# Nanobody mutations at a helical surface of a HEPN domain protein

The nanobody covers a helical surface of a bacterial HEPN domain-containing protein, where hydrophobic and aromatic side chains lie among acidic and basic ones. All structures and outcomes described here are computational predictions, and none has been tested experimentally.

Target sequence: MDLNDLQNKGFIKPFKASTSQIRDRLNLAKRDIKTAKRLLGSDTDWAFSIAYNAVLQAARALMFAKGYRPATGEGQHIAAVRFAEVILGKELGDEIYIFDKMRSKRHRIIYDVSGSVSSQETKSAFEFAVRFVEIVEKNLSAE

Starting nanobody sequence: DVQLQASGGGSVQAGGSLRLSCVASQNTSDFSYVGWYRQVPGSQRERVALIYNRYIPYAGSVEGRFTISRDNAKNSIYLQMNNLKPEDSAVYYCRAFNLRVYWGQGTQVTVSS

This is the structural model for those sequences.
Amino acid sequence: MDLNDLQNKGFIKPFKASTSQIRDRLNLAKRDIKTAKRLLGSDTDWAFSIAYNAVLQAARALMFAKGYRPATGEGQHIAAVRFAEVILGKELGDEIYIFDKMRSKRHRIIYDVSGSVSSQETKSAFEFAVRFVEIVEKNLSAE
Amino acid sequence: DVQLQASGGGSVQAGGSLRLSCVASQNTSDFSYVGWYRQVPGSQRERVALIYNRYIPYAGSVEGRFTISRDNAKNSIYLQMNNLKPEDSAVYYCRAFNLRVYWGQGTQVTVSS
């Protein structure tokens, strides 16, 4: 699967982002990491949700930098996962898998409700968010 | 700095079994995720198995034959490989993550038909 396939399937569409729009998305991701870190010991569901948002914002920065945005609709978070998979490659398969599991977990928190996120899950999500933002930063700096 | 020491590779006939071990220099409960990868010369490393929270995904080609496990008391990560096939021949690497990614040095598995 390549970017043309993703566009033809309606996951992404062309978008000309400014340098500041790309930087703003990364800055939001970094702020969310700091906030999630502060919440690790006090509100695990909130810290998880914020760590996930950091991952999502970094993935959106990656889309903007490559000239795309999510297409309109319900699949915007799935589009971010699929896009990251295409750009970051098979060597980062665990990272893509974890991104997708975090997406599914956050959806369950919002819509199905009953399970809280454990301290261990939240710590794992936070540490992953730090790594994912770093992966995106390195990818964009290689340009 | 974390060190991962992989071992347990070797030569085996198709249909045989091997158990890979990976000993960490720190408590394995500290890792957010752990896994095994494999690499054939000239190709990229590919995932074999991962432990991430309650999720334990396997590559489709090994599902039902391989089992990843973690023993935190021994600071070890294992890969039990049953019903081995020639296609499973590769260098196997353990991998762990705690804000940084750590790789073991690899252990060769060779499966003869």

Residues are numbered sequentially along each chain, not by an antibody scheme. In the starting model, CDR1 lies against target E95, I98, S124, E127 and R131. CDR2 spans target D94, Y97, I98, K101 and E121, while CDR3 reaches from target D94 and E95 to the helix carrying E127 and R131. The nanobody's framework residues Y37 and R47 also engage target D94. Each variant is compared with the baseline, meaning the best design up to that point.

## CDR1 beside target S124 and E127

S32T adds a methyl group to a CDR1 serine that rests against target S124 and hydrogen bonds to target E127. The variant ranks lower than the baseline. Threonine keeps both interactions, but elsewhere nanobody Y33 loses its hydrogen bond to target R131, and nanobody Q44 and F97 lose contact with target E91 and F128, respectively. The branched side chain may shift how the nanobody sits.

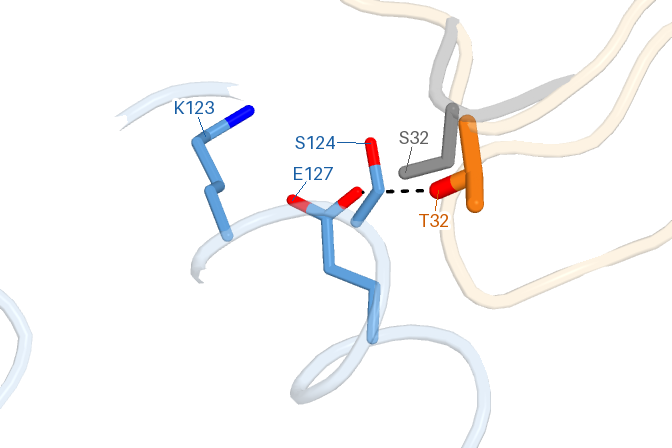
S32T is shown near target K123, S124 and E127, with the old side chain in gray, the new one in orange and target residues in blue. Only one of the repeated predictions is pictured each time, with dashes for its possible hydrogen bonds; the text follows the consensus of the predictions, so the two can differ.

## The patch around target D94, E95, Y97 and I98

L50V shortens a CDR2 leucine that lies against target D94 and Y97. Predicted affinity falls sharply. The variant cannot be placed reliably on the target, so its contacts are unknown. Valine may be too short to fill the space that leucine occupies.

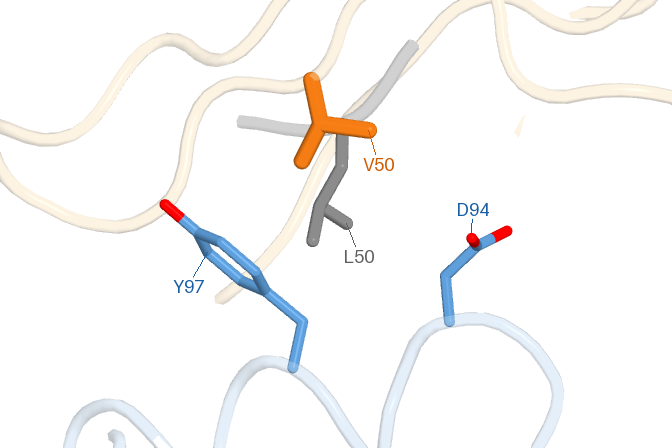
L50V is shown with target D94 and Y97.

In P57L, leucine replaces a CDR2 proline that touches target Y97. Predicted binding is much weaker, and no dependable binding geometry emerges. Proline both restrains the backbone and offers a compact surface to an aromatic neighbour, and either property could matter here.

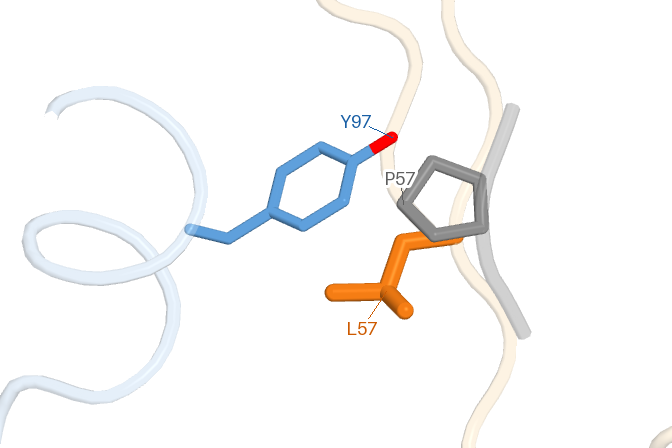
P57L is shown beside target Y97.

R95A truncates a CDR3 arginine that forms salt bridges with target D94 and E95 while lying close to the like-charged target R131. The predicted effect is strongly negative, and the position of the nanobody becomes uncertain. Pairing with the acidic residues probably outweighs any repulsion from the target arginine.

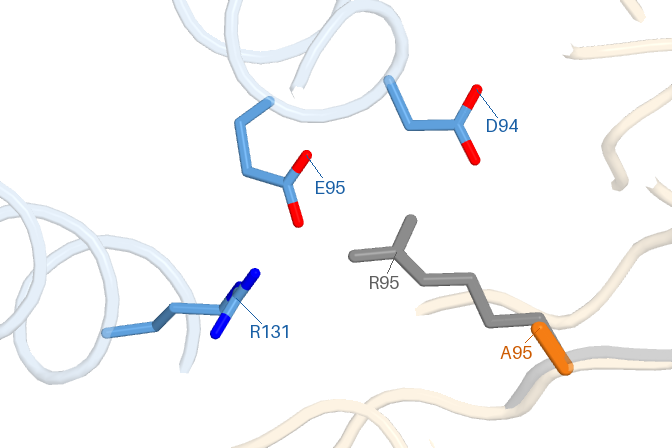
R95A is overlaid on the baseline's pose, with target D94, E95 and R131.

Y33F removes the hydroxyl from a CDR1 tyrosine that hydrogen bonds to target E95 and R131 and leans on target I98. This variant ranks worse. Phenylalanine preserves the I98 contact but cannot make the hydrogen bonds, and nanobody Q44 also loses contact with target E91. The hydroxyl appears useful in this baseline, where it links the ring to the charged groups around it.

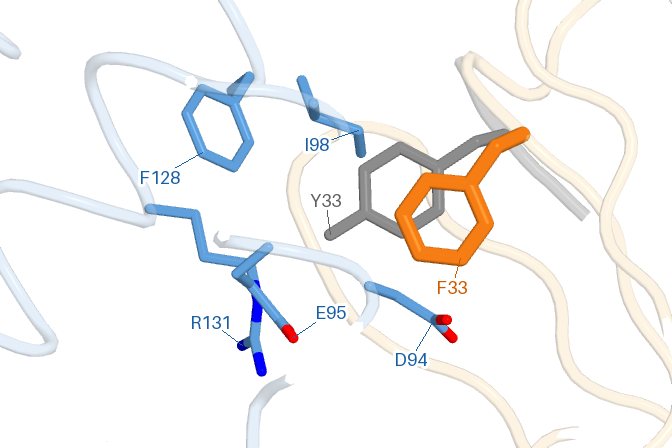
Y33F is shown among target D94, E95, I98, F128 and R131.

Y52H puts a smaller, more polar ring in place of the CDR2 tyrosine that contacts target I98. The result is a large fall in predicted affinity. No trustworthy arrangement of the complex is obtained, but histidine plausibly covers the hydrophobic isoleucine less well than tyrosine does.

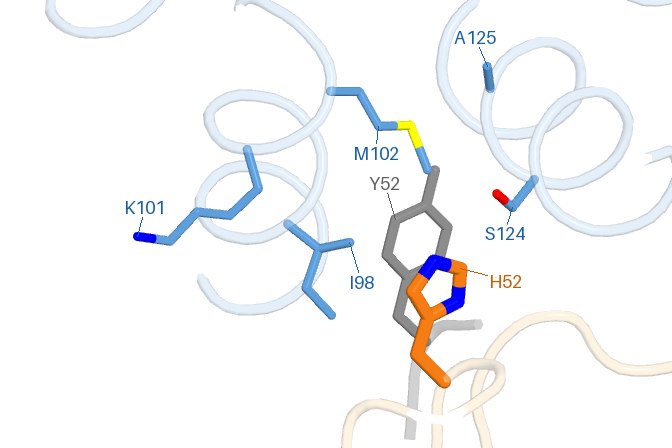
Y52H is shown with target I98, K101, M102, S124 and A125.

L50P introduces proline at the CDR2 leucine next to target D94 and Y97. It ranks far lower than the baseline and has no well-defined placement. Proline may distort the local backbone. Like valine, it also lacks the reach of leucine, which could account for both results at this position.

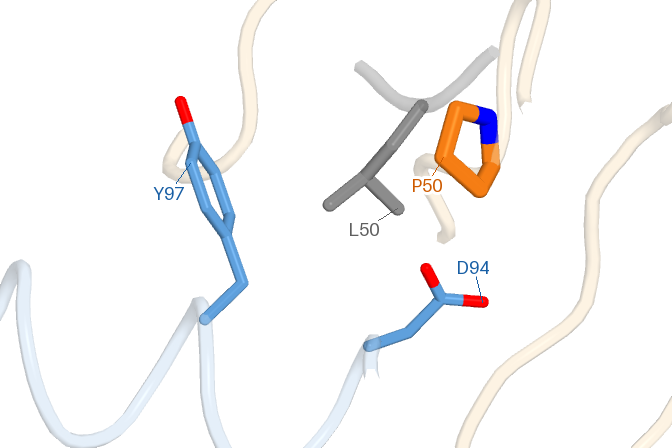
L50P is shown next to target D94 and Y97.

Y33R exchanges the CDR1 tyrosine, with its ring on target I98 and its hydrogen bonds to target E95 and R131, for a flexible, positively charged side chain. Predicted binding is far weaker. The modelled complex is too uncertain to assign contacts, although loss of the ring and repulsion from target R131 are plausible causes. The milder penalty for phenylalanine suggests that the ring has value apart from its hydroxyl. The starting design remains the baseline.

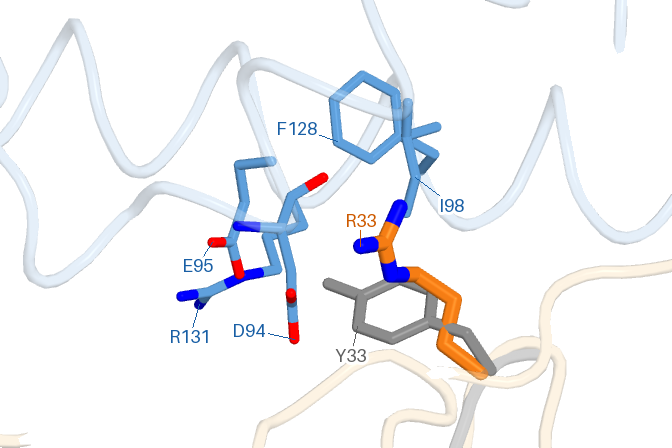
Y33R is overlaid on the baseline's pose, with target D94, E95, I98, F128 and R131.

## CDR2 and CDR3 at the edges of the site

R54E reverses the charge of a CDR2 arginine that forms a salt bridge with target E121 but also sits near the positive target residues K105 and R108. Predicted affinity rises, and this variant becomes the baseline. The new glutamate lies close to the like-charged target E121. Elsewhere, nanobody D30 gains a backbone hydrogen bond with target K123, and nanobody L50 loses contact with target Y97.

The contacts of E54 do not by themselves explain the gain, because a salt bridge gives way to a potentially repulsive pair. Relief of the repulsion from target K105 and R108, perhaps helped by the new hydrogen bond, may more than cover that cost.

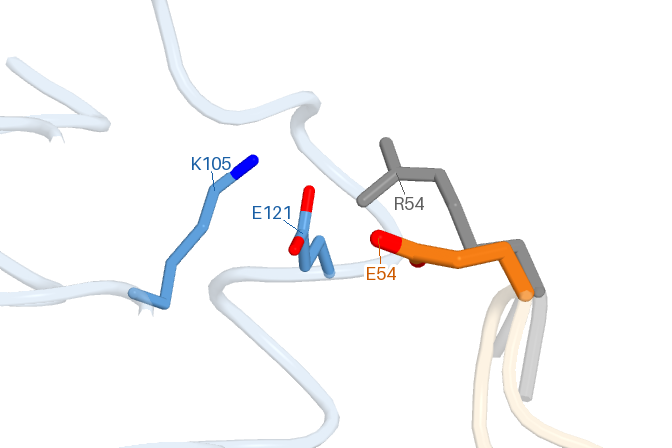
R54E is shown with target K105 and E121.

R100H, made on the R54E baseline, alters a CDR3 arginine that has no persistent contact with the target. The ranking is essentially unchanged, and the mutation is not retained. Histidine makes no lasting contact either, which suggests that this side chain contributes little to the interface.

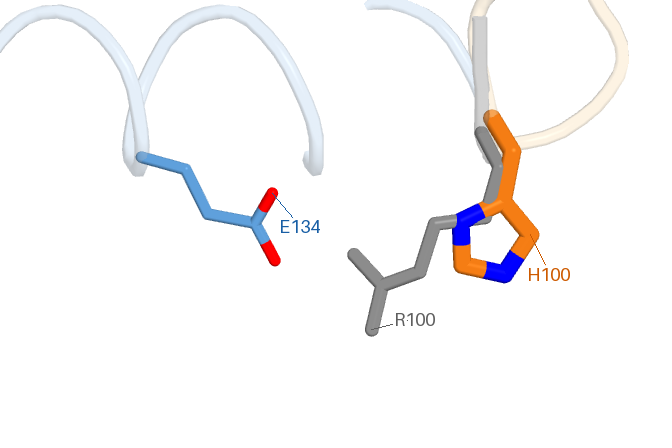
R100H is shown with target E134.

Y55R replaces a CDR2 tyrosine that nestles against target Y97 and K101. Predicted affinity drops steeply, and the nanobody no longer adopts a clear orientation on the target. An aromatic ring can lie against both a tyrosine and the hydrocarbon portion of a lysine. Arginine probably gives up that fit while bringing positive charge toward target K101, K105 and R108.

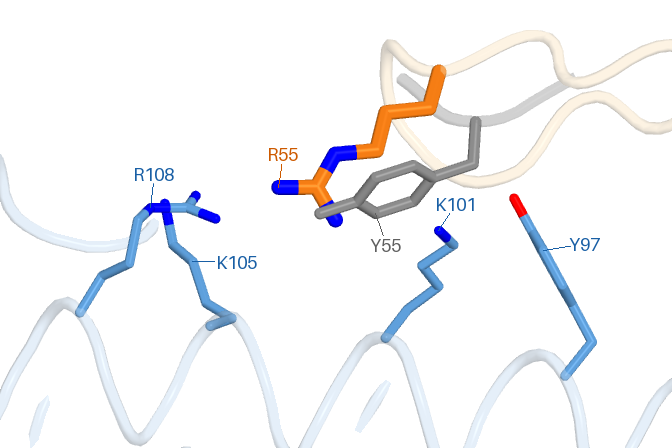
Y55R is shown near target Y97, K101, K105 and R108.

## CDR3 around target R131

F97L substitutes leucine for a CDR3 phenylalanine in contact with target E127, F128 and R131. Predicted binding is about the same, so the baseline keeps phenylalanine. Leucine touches only target R131, and nanobody Y33 loses its hydrogen bond to that residue. The lost contacts carry no evident penalty, suggesting that a smaller hydrophobic side chain suffices here.

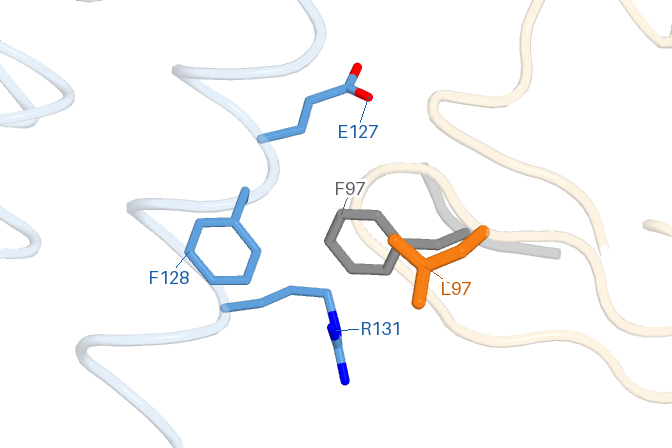
F97L is shown against target E127, F128 and R131.

V101D places an acidic group at a CDR3 position where valine rests against target R131. The predicted effect is positive, and the baseline becomes R54E+V101D. Aspartate forms a salt bridge with target R131. This likely explains the gain, since a carboxylate complements the charge of arginine in a way that valine cannot.

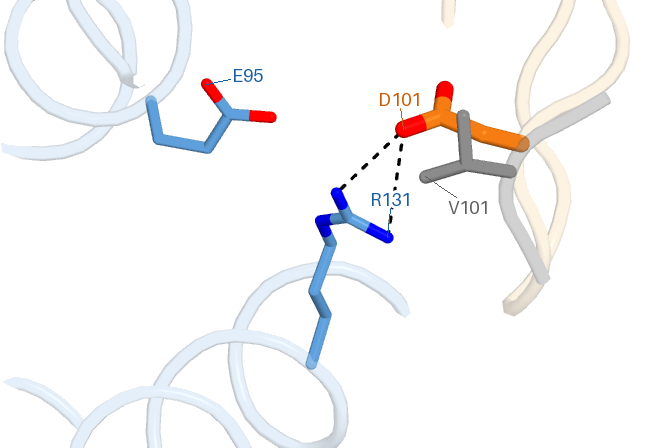
V101D is shown with target E95 and R131.

## CDR2 over target I98

Y52W enlarges the CDR2 aromatic side chain that sits on target I98. The variant ranks about level with the baseline and is not carried forward. Tryptophan keeps the I98 contact and extends to target M102, S124 and A125. Nanobody E54 gains a salt bridge with target K105, while nanobody D30 loses its backbone hydrogen bond with target K123. There appears to be room for the larger ring, but the gains and losses may offset one another.

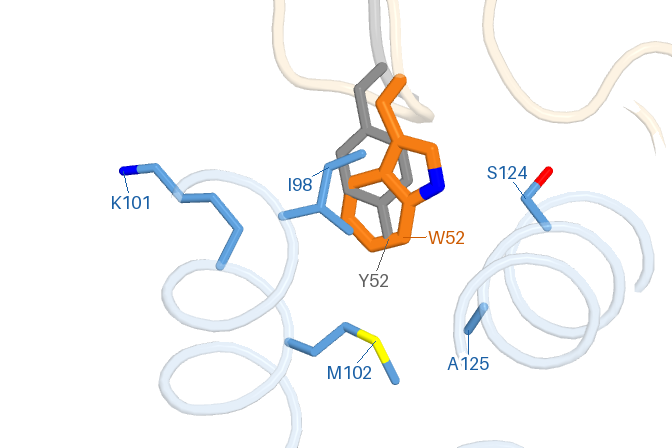
Y52W is shown among target I98, K101, M102, S124 and A125.

Y52L changes the same tyrosine, in contact with target I98, to an aliphatic residue. It ranks much worse, and the prediction does not settle on a credible complex. Hydrophobic character alone therefore seems insufficient. Taken with the histidine and tryptophan variants, this points to a preference for a large aromatic ring at nanobody position 52.

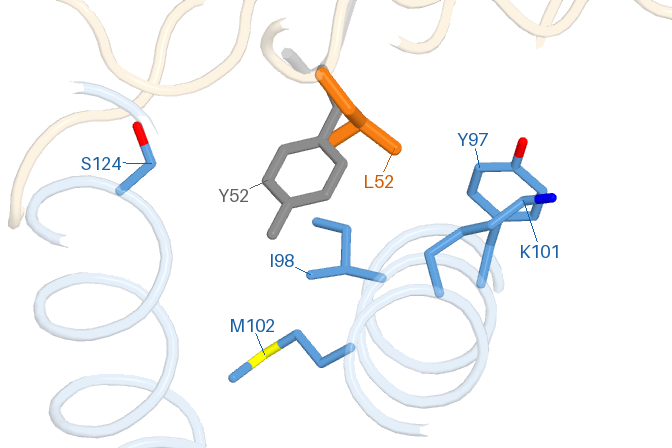
Y52L is shown with target Y97, I98, K101, M102 and S124.

## The interface as a whole

The best design overall is R54E+V101D. It ranks far higher than the starting nanobody, although its interface is predicted with only moderate confidence.

Final nanobody sequence: DVQLQASGGGSVQAGGSLRLSCVASQNTSDFSYVGWYRQVPGSQRERVALIYNEYIPYAGSVEGRFTISRDNAKNSIYLQMNNLKPEDSAVYYCRAFNLRDYWGQGTQVTVSS

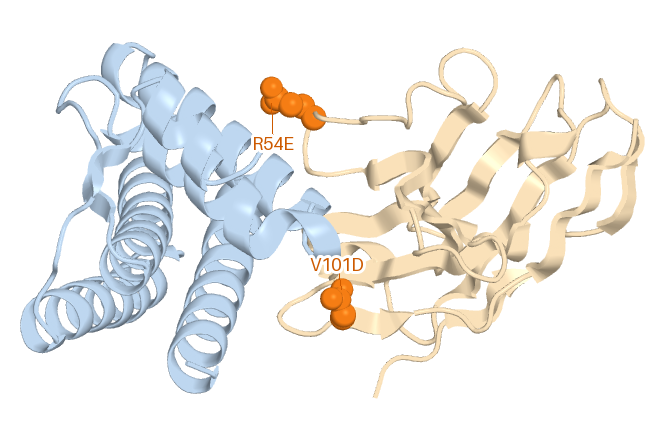
The whole final complex is shown with the target in pale blue, the nanobody in pale orange and the side chains introduced by R54E+V101D as orange spheres.

The predictions favor a binder that covers target Y97, I98 and K101 with aromatic side chains. In this nanobody, that means tyrosine at positions 33 and 55 and tyrosine or tryptophan at 52, supported by leucine at 50 and proline at 57. The preferences at 33, 50 and 57 come from the starting design, and the final model no longer shows the Y33 hydrogen bonds or the L50 contacts. At nanobody position 32, serine is preferred to threonine. Position 97 accepts phenylalanine or leucine, and position 100 accepts arginine or histidine.

Around this core, the favored charge depends on the local target surface. Target D94 and E95 call for the nanobody's arginine at 95, with framework Y37 and R47 also meeting D94, although those two are untested by mutation. Target R131 is best matched by aspartate at nanobody position 101. Near target K105 and R108, glutamate is favored over arginine at position 54, despite the neighbouring target E121. The predictions argue against removing nanobody R95, replacing L50 with valine or proline, exchanging P57 for leucine, shrinking the side chain at 52, or putting arginine in place of the tyrosines at 33 and 55.